A flat sheet of β-strands poses an awkward chemical problem for a helical binder, which must cover greasy side chains without stranding the polar groups among them. The target here, bacterial large ribosomal subunit protein bL21, offered such a site, with leucine, valine and tyrosine lying close to charged residues and short loops.

The target sequence was: MYAVIETGGKQYRVSPGDTIVVETLAGDAGAAVEFDKVLAIGKDDGELVVGKDVAGAKVKGSIKGHDRAPKILVFKFKRKKQYKKTIGHRQNQTSVTIAEILA

The starting 71-residue minibinder was: NAIIRQYNRGVEFLEEAGKKEAYREAKREADRIKKEYRRAEKRGMSKKEEKAYEEMAKDFFFNVVNILNNQ

Folding the sequences together gives this model.
């Protein structure tokens, strides 16, 4: 059994035990998360359930961690030492481990 | 082949739901991409190319899900 969820404007096909990387969520590692925007449920017999039949479905998981863009040294001109002046603007991301699909 | 199967199932879902116009468009697109995939397969695909076809099939499936949810 799998679910198709939407979060951060993107879709993910998930099953219990999967780890997905989504747009940043609040919370520390281990915190419970719940995805309420379920677009579809794929059953083991190959049936795909959508629309009103998945209304109220939820996907529960937990935060595994946050991935932050690497910090790049910033050059400073006020001192004799020079630091590399480049700031990475990679988006922060959240890794989530999927625990269960409540349909 | 998992990629071919994913296109076939997506088209079938649209047909089963009675989405006739979406079915015709999806079938035409799936047939075109399957032909391109088979040509690439015969020439020998890199892992990068195979991954690109896998991502295309995933995107196709998500589009089918969105269509099924709209009305």

The binder faced the site with its first and third helices. Each trial changed the best design so far, called the parent. All structures and binding outcomes were predictions from a modelled interface, not measurements.

The first trial combined p.Phe13His, p.Phe61Leu and p.Val65Asn. Phe13, in helix 1, had rested on target Leu48. In helix 3, Phe61 had covered target Tyr2 and Leu48, and Val65 target Leu39 and Ala40. According to the model, the changes likely diminished binding greatly. No reliable pose emerged, perhaps because a nonpolar face had become smaller and more polar.

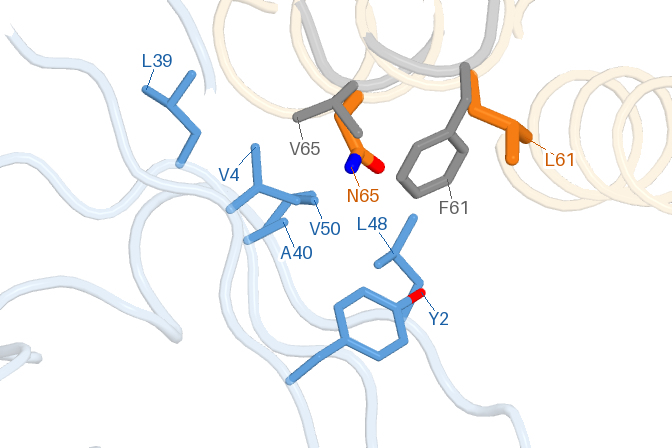
Binder p.Phe61Leu and p.Val65Asn overlaid on the parent's pose near target Tyr2, Leu39 and Leu48, with old side chains gray, new ones orange and target residues blue. The close-ups each come from a single predicted structure, whose polar contacts are dashed; the description keeps to bonds found in a majority of the models.

Next came p.Val65Ile and p.Asn69Glu. Val65 had lain against target Leu39 and Ala40, while Asn69 had hydrogen-bonded to the backbone of target Leu39 and Gly51. The pair tended to worsen predicted binding severely, and the binder could not be placed with confidence. Glutamate lacks asparagine's hydrogen-bond donor, though the bulkier isoleucine may also have interfered.

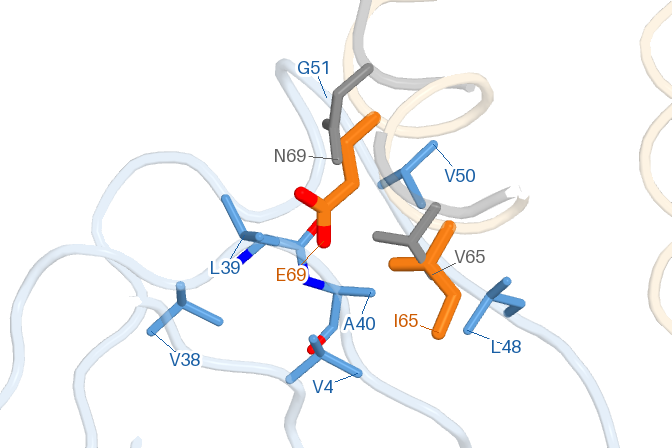
Binder p.Val65Ile and p.Asn69Glu overlaid on the parent's pose near target Leu39, Ala40 and Gly51.

The third trial joined p.Arg9Lys, p.Phe13Leu and p.Phe62Tyr. Arg9 had bonded to the backbone of target Gly46, Phe13 had touched target Leu48, and Phe62 had spanned target Val4, Gln11, Tyr12 and Arg13. Predicted affinity afterwards was sharply reduced. With no dependable pose, the cost could not be divided among these seemingly mild changes.

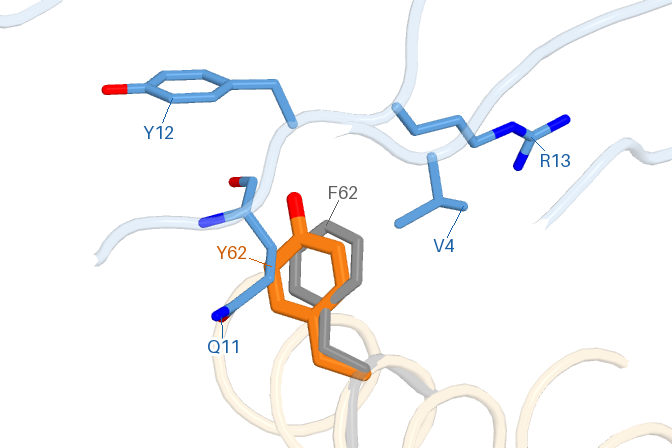
Binder p.Phe62Tyr overlaid on the parent's pose near target Val4, Gln11, Tyr12 and Arg13.

Made alone, p.Phe13Met replaced the ring on target Leu48 with a flexible chain. Modelling suggested far poorer binding, and the pose became uncertain. Methionine is also hydrophobic, so the position probably depended on phenylalanine's shape and rigidity.

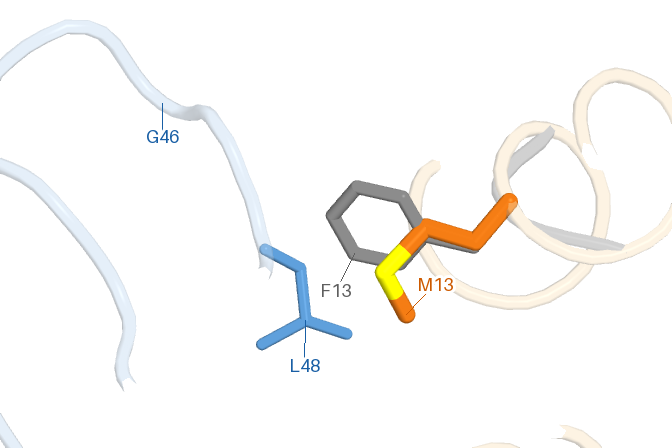
Binder p.Phe13Met overlaid on the parent's pose near target Gly46 and Leu48.

The changes p.Phe62Leu and p.Leu68Gln altered the ring over target Val4 and Gln11 to Arg13, and a leucine touching target Val50. The predicted direction of binding was steeply downward. No trustworthy complex resulted, and either change could have removed needed nonpolar surface.

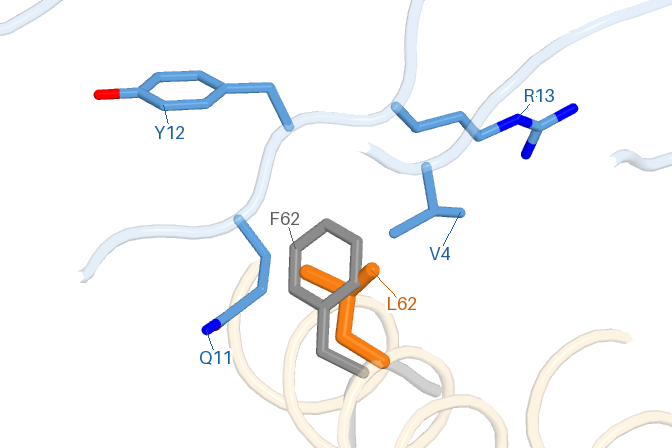
Binder p.Phe62Leu overlaid on the parent's pose near target Val4, Gln11, Tyr12 and Arg13.

In helix 3, p.Asn66Arg lengthened a residue that had only grazed target Leu39. The model indicated that this likely enhanced binding. Arginine hydrogen-bonded to target Gln11, a partner apparently beyond asparagine's reach, and the variant became the parent.

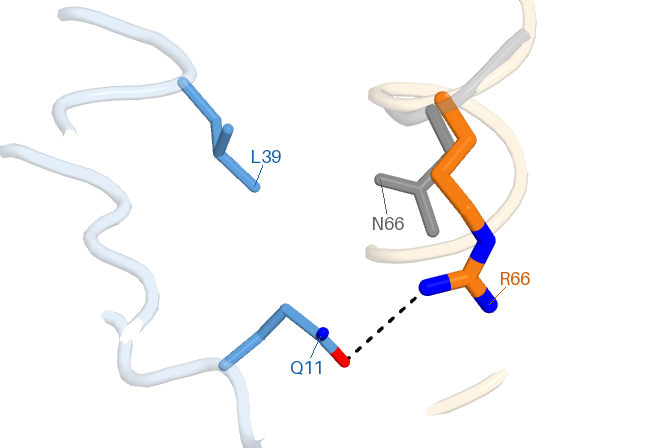
Binder p.Asn66Arg with target Gln11 and Leu39.

The seventh trial made p.Gln6Leu, p.Phe13Tyr and p.Asn69Leu. Gln6 had hydrogen-bonded to target Arg13, Phe13 had met target Leu48, and Asn69 had bonded to the target backbone. This set tended to weaken computed binding drastically, leaving no convincing pose. Leucine side chains cannot hydrogen-bond, although the hydroxyl added at position 13 was also a suspect.

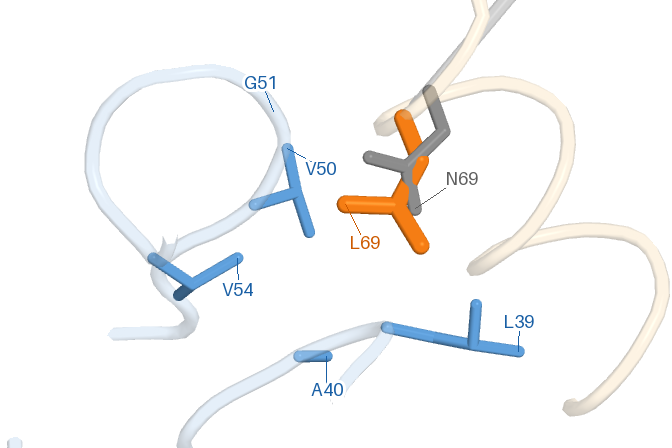
Binder p.Asn69Leu overlaid on the parent's pose near target Leu39, Val50 and Gly51.

Then p.Asn69Tyr and p.Asn70Ser replaced the partner of the target's Leu39 and Gly51 backbone, and a loop residue with no lasting contact. Predicted affinity improved, and both changes were kept. Tyr69 preserved the backbone bonds and also packed against Leu39, a plausible source of the gain, while Ser70 stayed free. The pose shifted: binder Ala2 and Arg5 engaged the target's Asp45 region, while Gln6 and Arg9 lost their hydrogen bonds and Phe61 left target Val4.

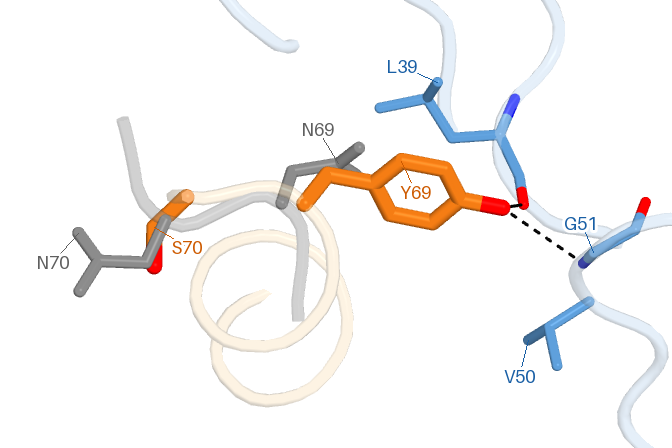
Binder p.Asn69Tyr and p.Asn70Ser near target Leu39 and Gly51, with the old binder overlaid on the new pose.

In helix 3, p.Glu55Lys reversed a charge that had formed a salt bridge with target Arg13. The calculation suggested poorer binding. Lys55 put a positive charge beside the arginine, and that repulsion presumably outweighed a new backbone hydrogen bond between binder Lys58 and Arg13.

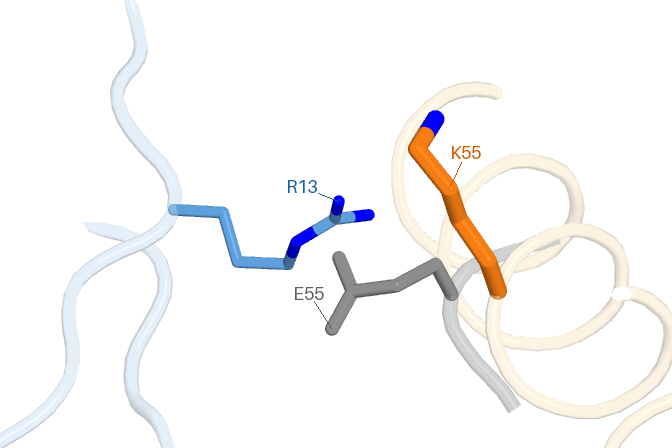
Binder p.Glu55Lys with target Arg13.

The tenth trial combined p.Ala2Gly, p.Asp59Asn and p.Phe62Met. Ala2 had sat on target Asp45, Asp59 had brushed target Arg13, and Phe62 had stretched from target Val4 to Arg13. On balance, predicted binding moved downward. Asn59 hydrogen-bonded to Arg13 and binder Arg5 paired with Asp45, but Gly2 hardly reached the target and Met62 lost Arg13. Thinner packing may have outweighed the polar gains.

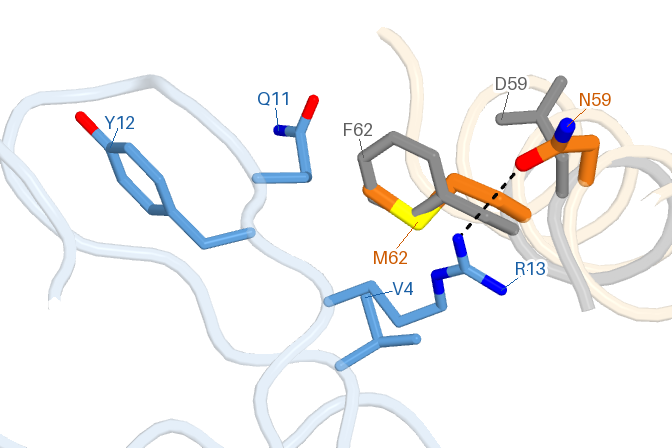
Binder p.Phe62Met and p.Asp59Asn with target Val4, Gln11, Tyr12 and Arg13.

Next were p.Ala2Pro, p.Gly10Ser and p.Phe61Ala. Ala2 had touched target Asp45, Gly10 had skimmed target Leu48, and Phe61 had covered target Tyr2, Ala40, Leu48 and Val50. By the model's account, the set likely enhanced binding, and it was carried forward. Pro2 and Ser10 kept their predecessors' contacts, while Ala61 gave up most of the ring's. Binder Arg5 formed a salt bridge with Asp45, and Gln6 settled against target Tyr2 and Gly46, though it and Arg9 left Leu48. These adjustments in helix 1 may have compensated, but no single change could be credited.

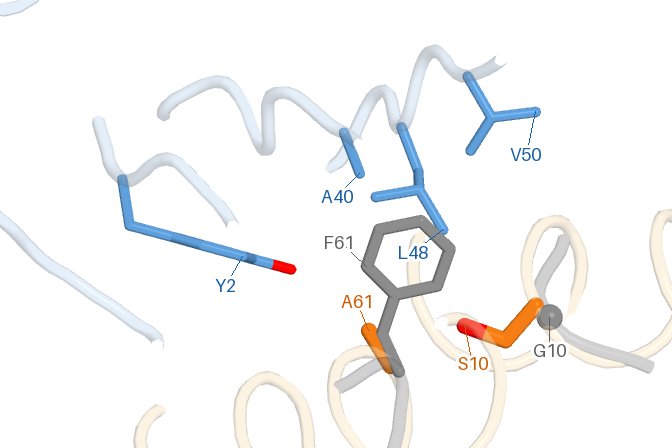
Binder p.Phe61Ala and p.Gly10Ser with target Tyr2, Ala40, Leu48 and Val50.

The twelfth trial paired p.Lys58Leu with p.Arg66Ala. Lys58 had packed on target Tyr2 and Arg13 despite sharing the latter's charge, and Arg66 had lain along target Gln11. The pair tended to worsen modelled binding greatly. Leu58 retained the packing and added a backbone hydrogen bond to Arg13, whereas Ala66 scarcely reached Gln11. Losing Arg66 was the likelier cause, given its earlier benefit.

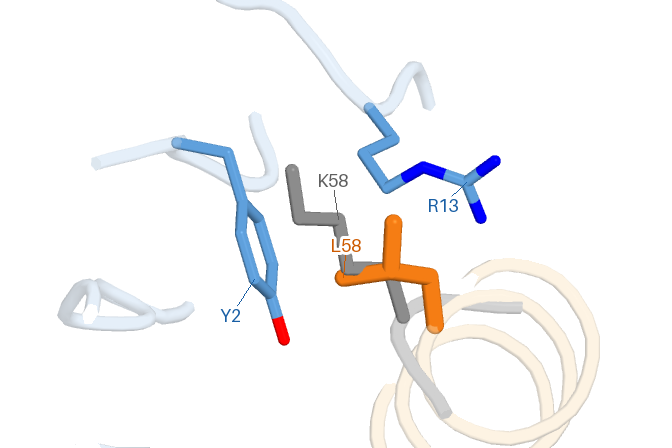
Binder p.Lys58Leu with target Tyr2 and Arg13.

The change p.Gln6Phe replaced a helix 1 residue that had hydrogen-bonded to target Tyr2 and, backbone to backbone, to target Gly46. Expected affinity was much reduced. The ring packed on target Tyr2, Gly42 and Gly46 but kept neither bond, suggesting that bulk could not replace polar pairing here.

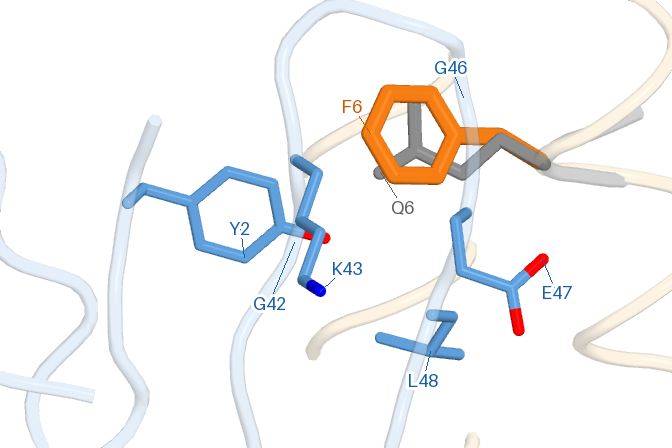
Binder p.Gln6Phe with target Tyr2, Gly42 and Gly46.

Then came p.Tyr7Phe, p.Lys20Tyr, p.Lys42Arg and p.Ala61Phe. Only Ala61 had made regular contact, lightly, with target Tyr2 and Leu48. Modelling suggested better binding, and this variant became the parent. Phe61 again covered target Tyr2, Ala40, Leu48 and Val50, while the other new residues stayed off the target. Binder Gln6 and Arg9 returned to Leu48, at the expense of some Gln6 contacts and Arg9's salt bridge with target Glu47. The restored ring was the probable, though untested, cause, implying that Ala61 had been merely tolerated.

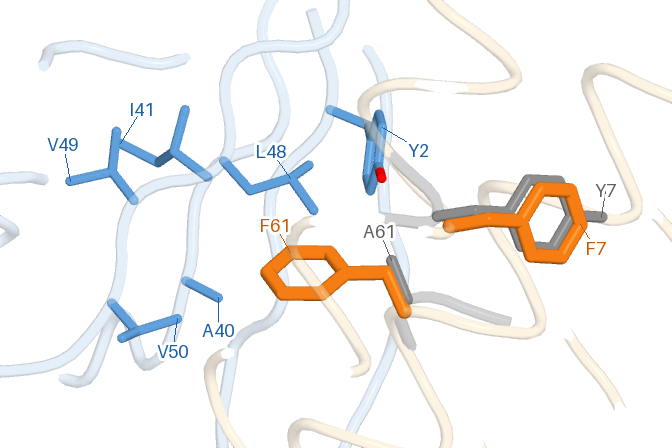
Binder p.Ala61Phe and p.Tyr7Phe with target Tyr2, Ala40, Leu48 and Val50.

The reversion p.Tyr69Asn removed the ring on target Leu39, whose side chain had also bonded to the target backbone. The computed trend in binding was downward. Asn69 kept the bonds but not the packing. The pose shifted, recovering some earlier contacts but pulling binder Pro2 and Arg5 away from target Asp45. Tyrosine thus appeared to help position the whole binder.

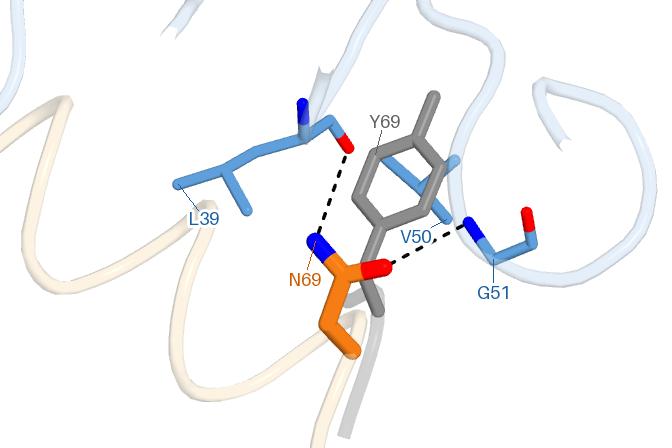
Binder p.Tyr69Asn near target Leu39 and Gly51, with the old binder overlaid on the new pose.

The changes p.Phe61Met and p.Phe62Ala removed neighbouring rings, one over target Tyr2, Ala40, Leu48 and Val50, the other over target Val4 and Gln11 to Arg13. The model indicated that they likely diminished binding severely, and it found no credible pose. Since position 61 had once tolerated alanine, losing Phe62 may have mattered more.

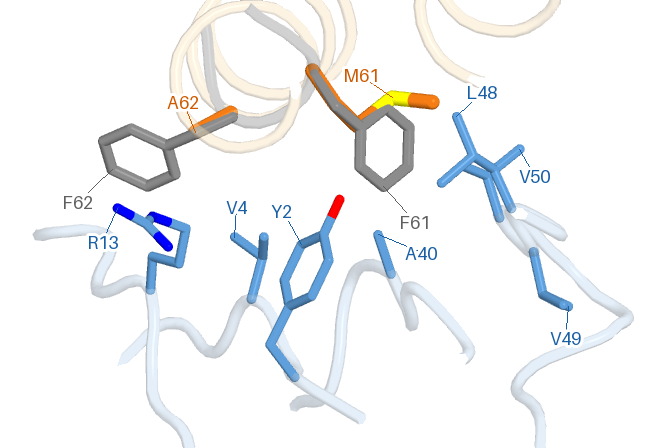
Binder p.Phe61Met and p.Phe62Ala overlaid on the parent's pose near target Tyr2, Val4, Arg13 and Leu48.

The best design came from the fourteenth trial, with a confidently modelled interface and far better predicted binding than the start. It carried p.Ala2Pro, p.Tyr7Phe, p.Gly10Ser, p.Lys20Tyr, p.Lys42Arg, p.Asn66Arg, p.Asn69Tyr and p.Asn70Ser.

Its sequence was: NPIIRQFNRSVEFLEEAGKYEAYREAKREADRIKKEYRRAERRGMSKKEEKAYEEMAKDFFFNVVRILYSQ

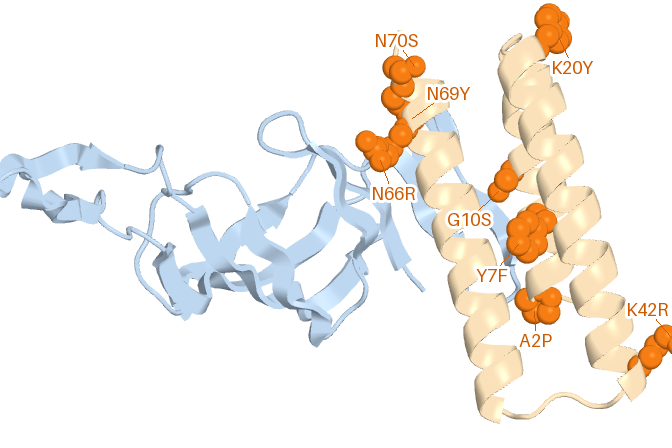
The final complex, with the target pale blue, the binder pale orange and side chains that differ from the start as orange spheres.

For this target, the predictions favored a nonpolar centre: binder Phe13 on target Leu48 and Val50, Phe61 beside target Tyr2, Phe62 across target Val4 and Gln11 to Arg13, and Val65 on target Leu39 and Ala40. The evidence was most direct for Phe13, as the others were changed only in combination. Around that centre they favored Tyr69, both packing and bonding at target Leu39; a long Arg66 reaching target Gln11; a polar Gln6 at target Tyr2; and an acidic residue 55 facing target Arg13. Binder Arg5 and Asp59 added salt bridges to target Asp45 and Arg13. The predictions disfavored methionine at position 13, a positive charge at 55 and a phenyl ring at 6, along with every tested combination that replaced Phe62 or removed hydrogen bonding at 69.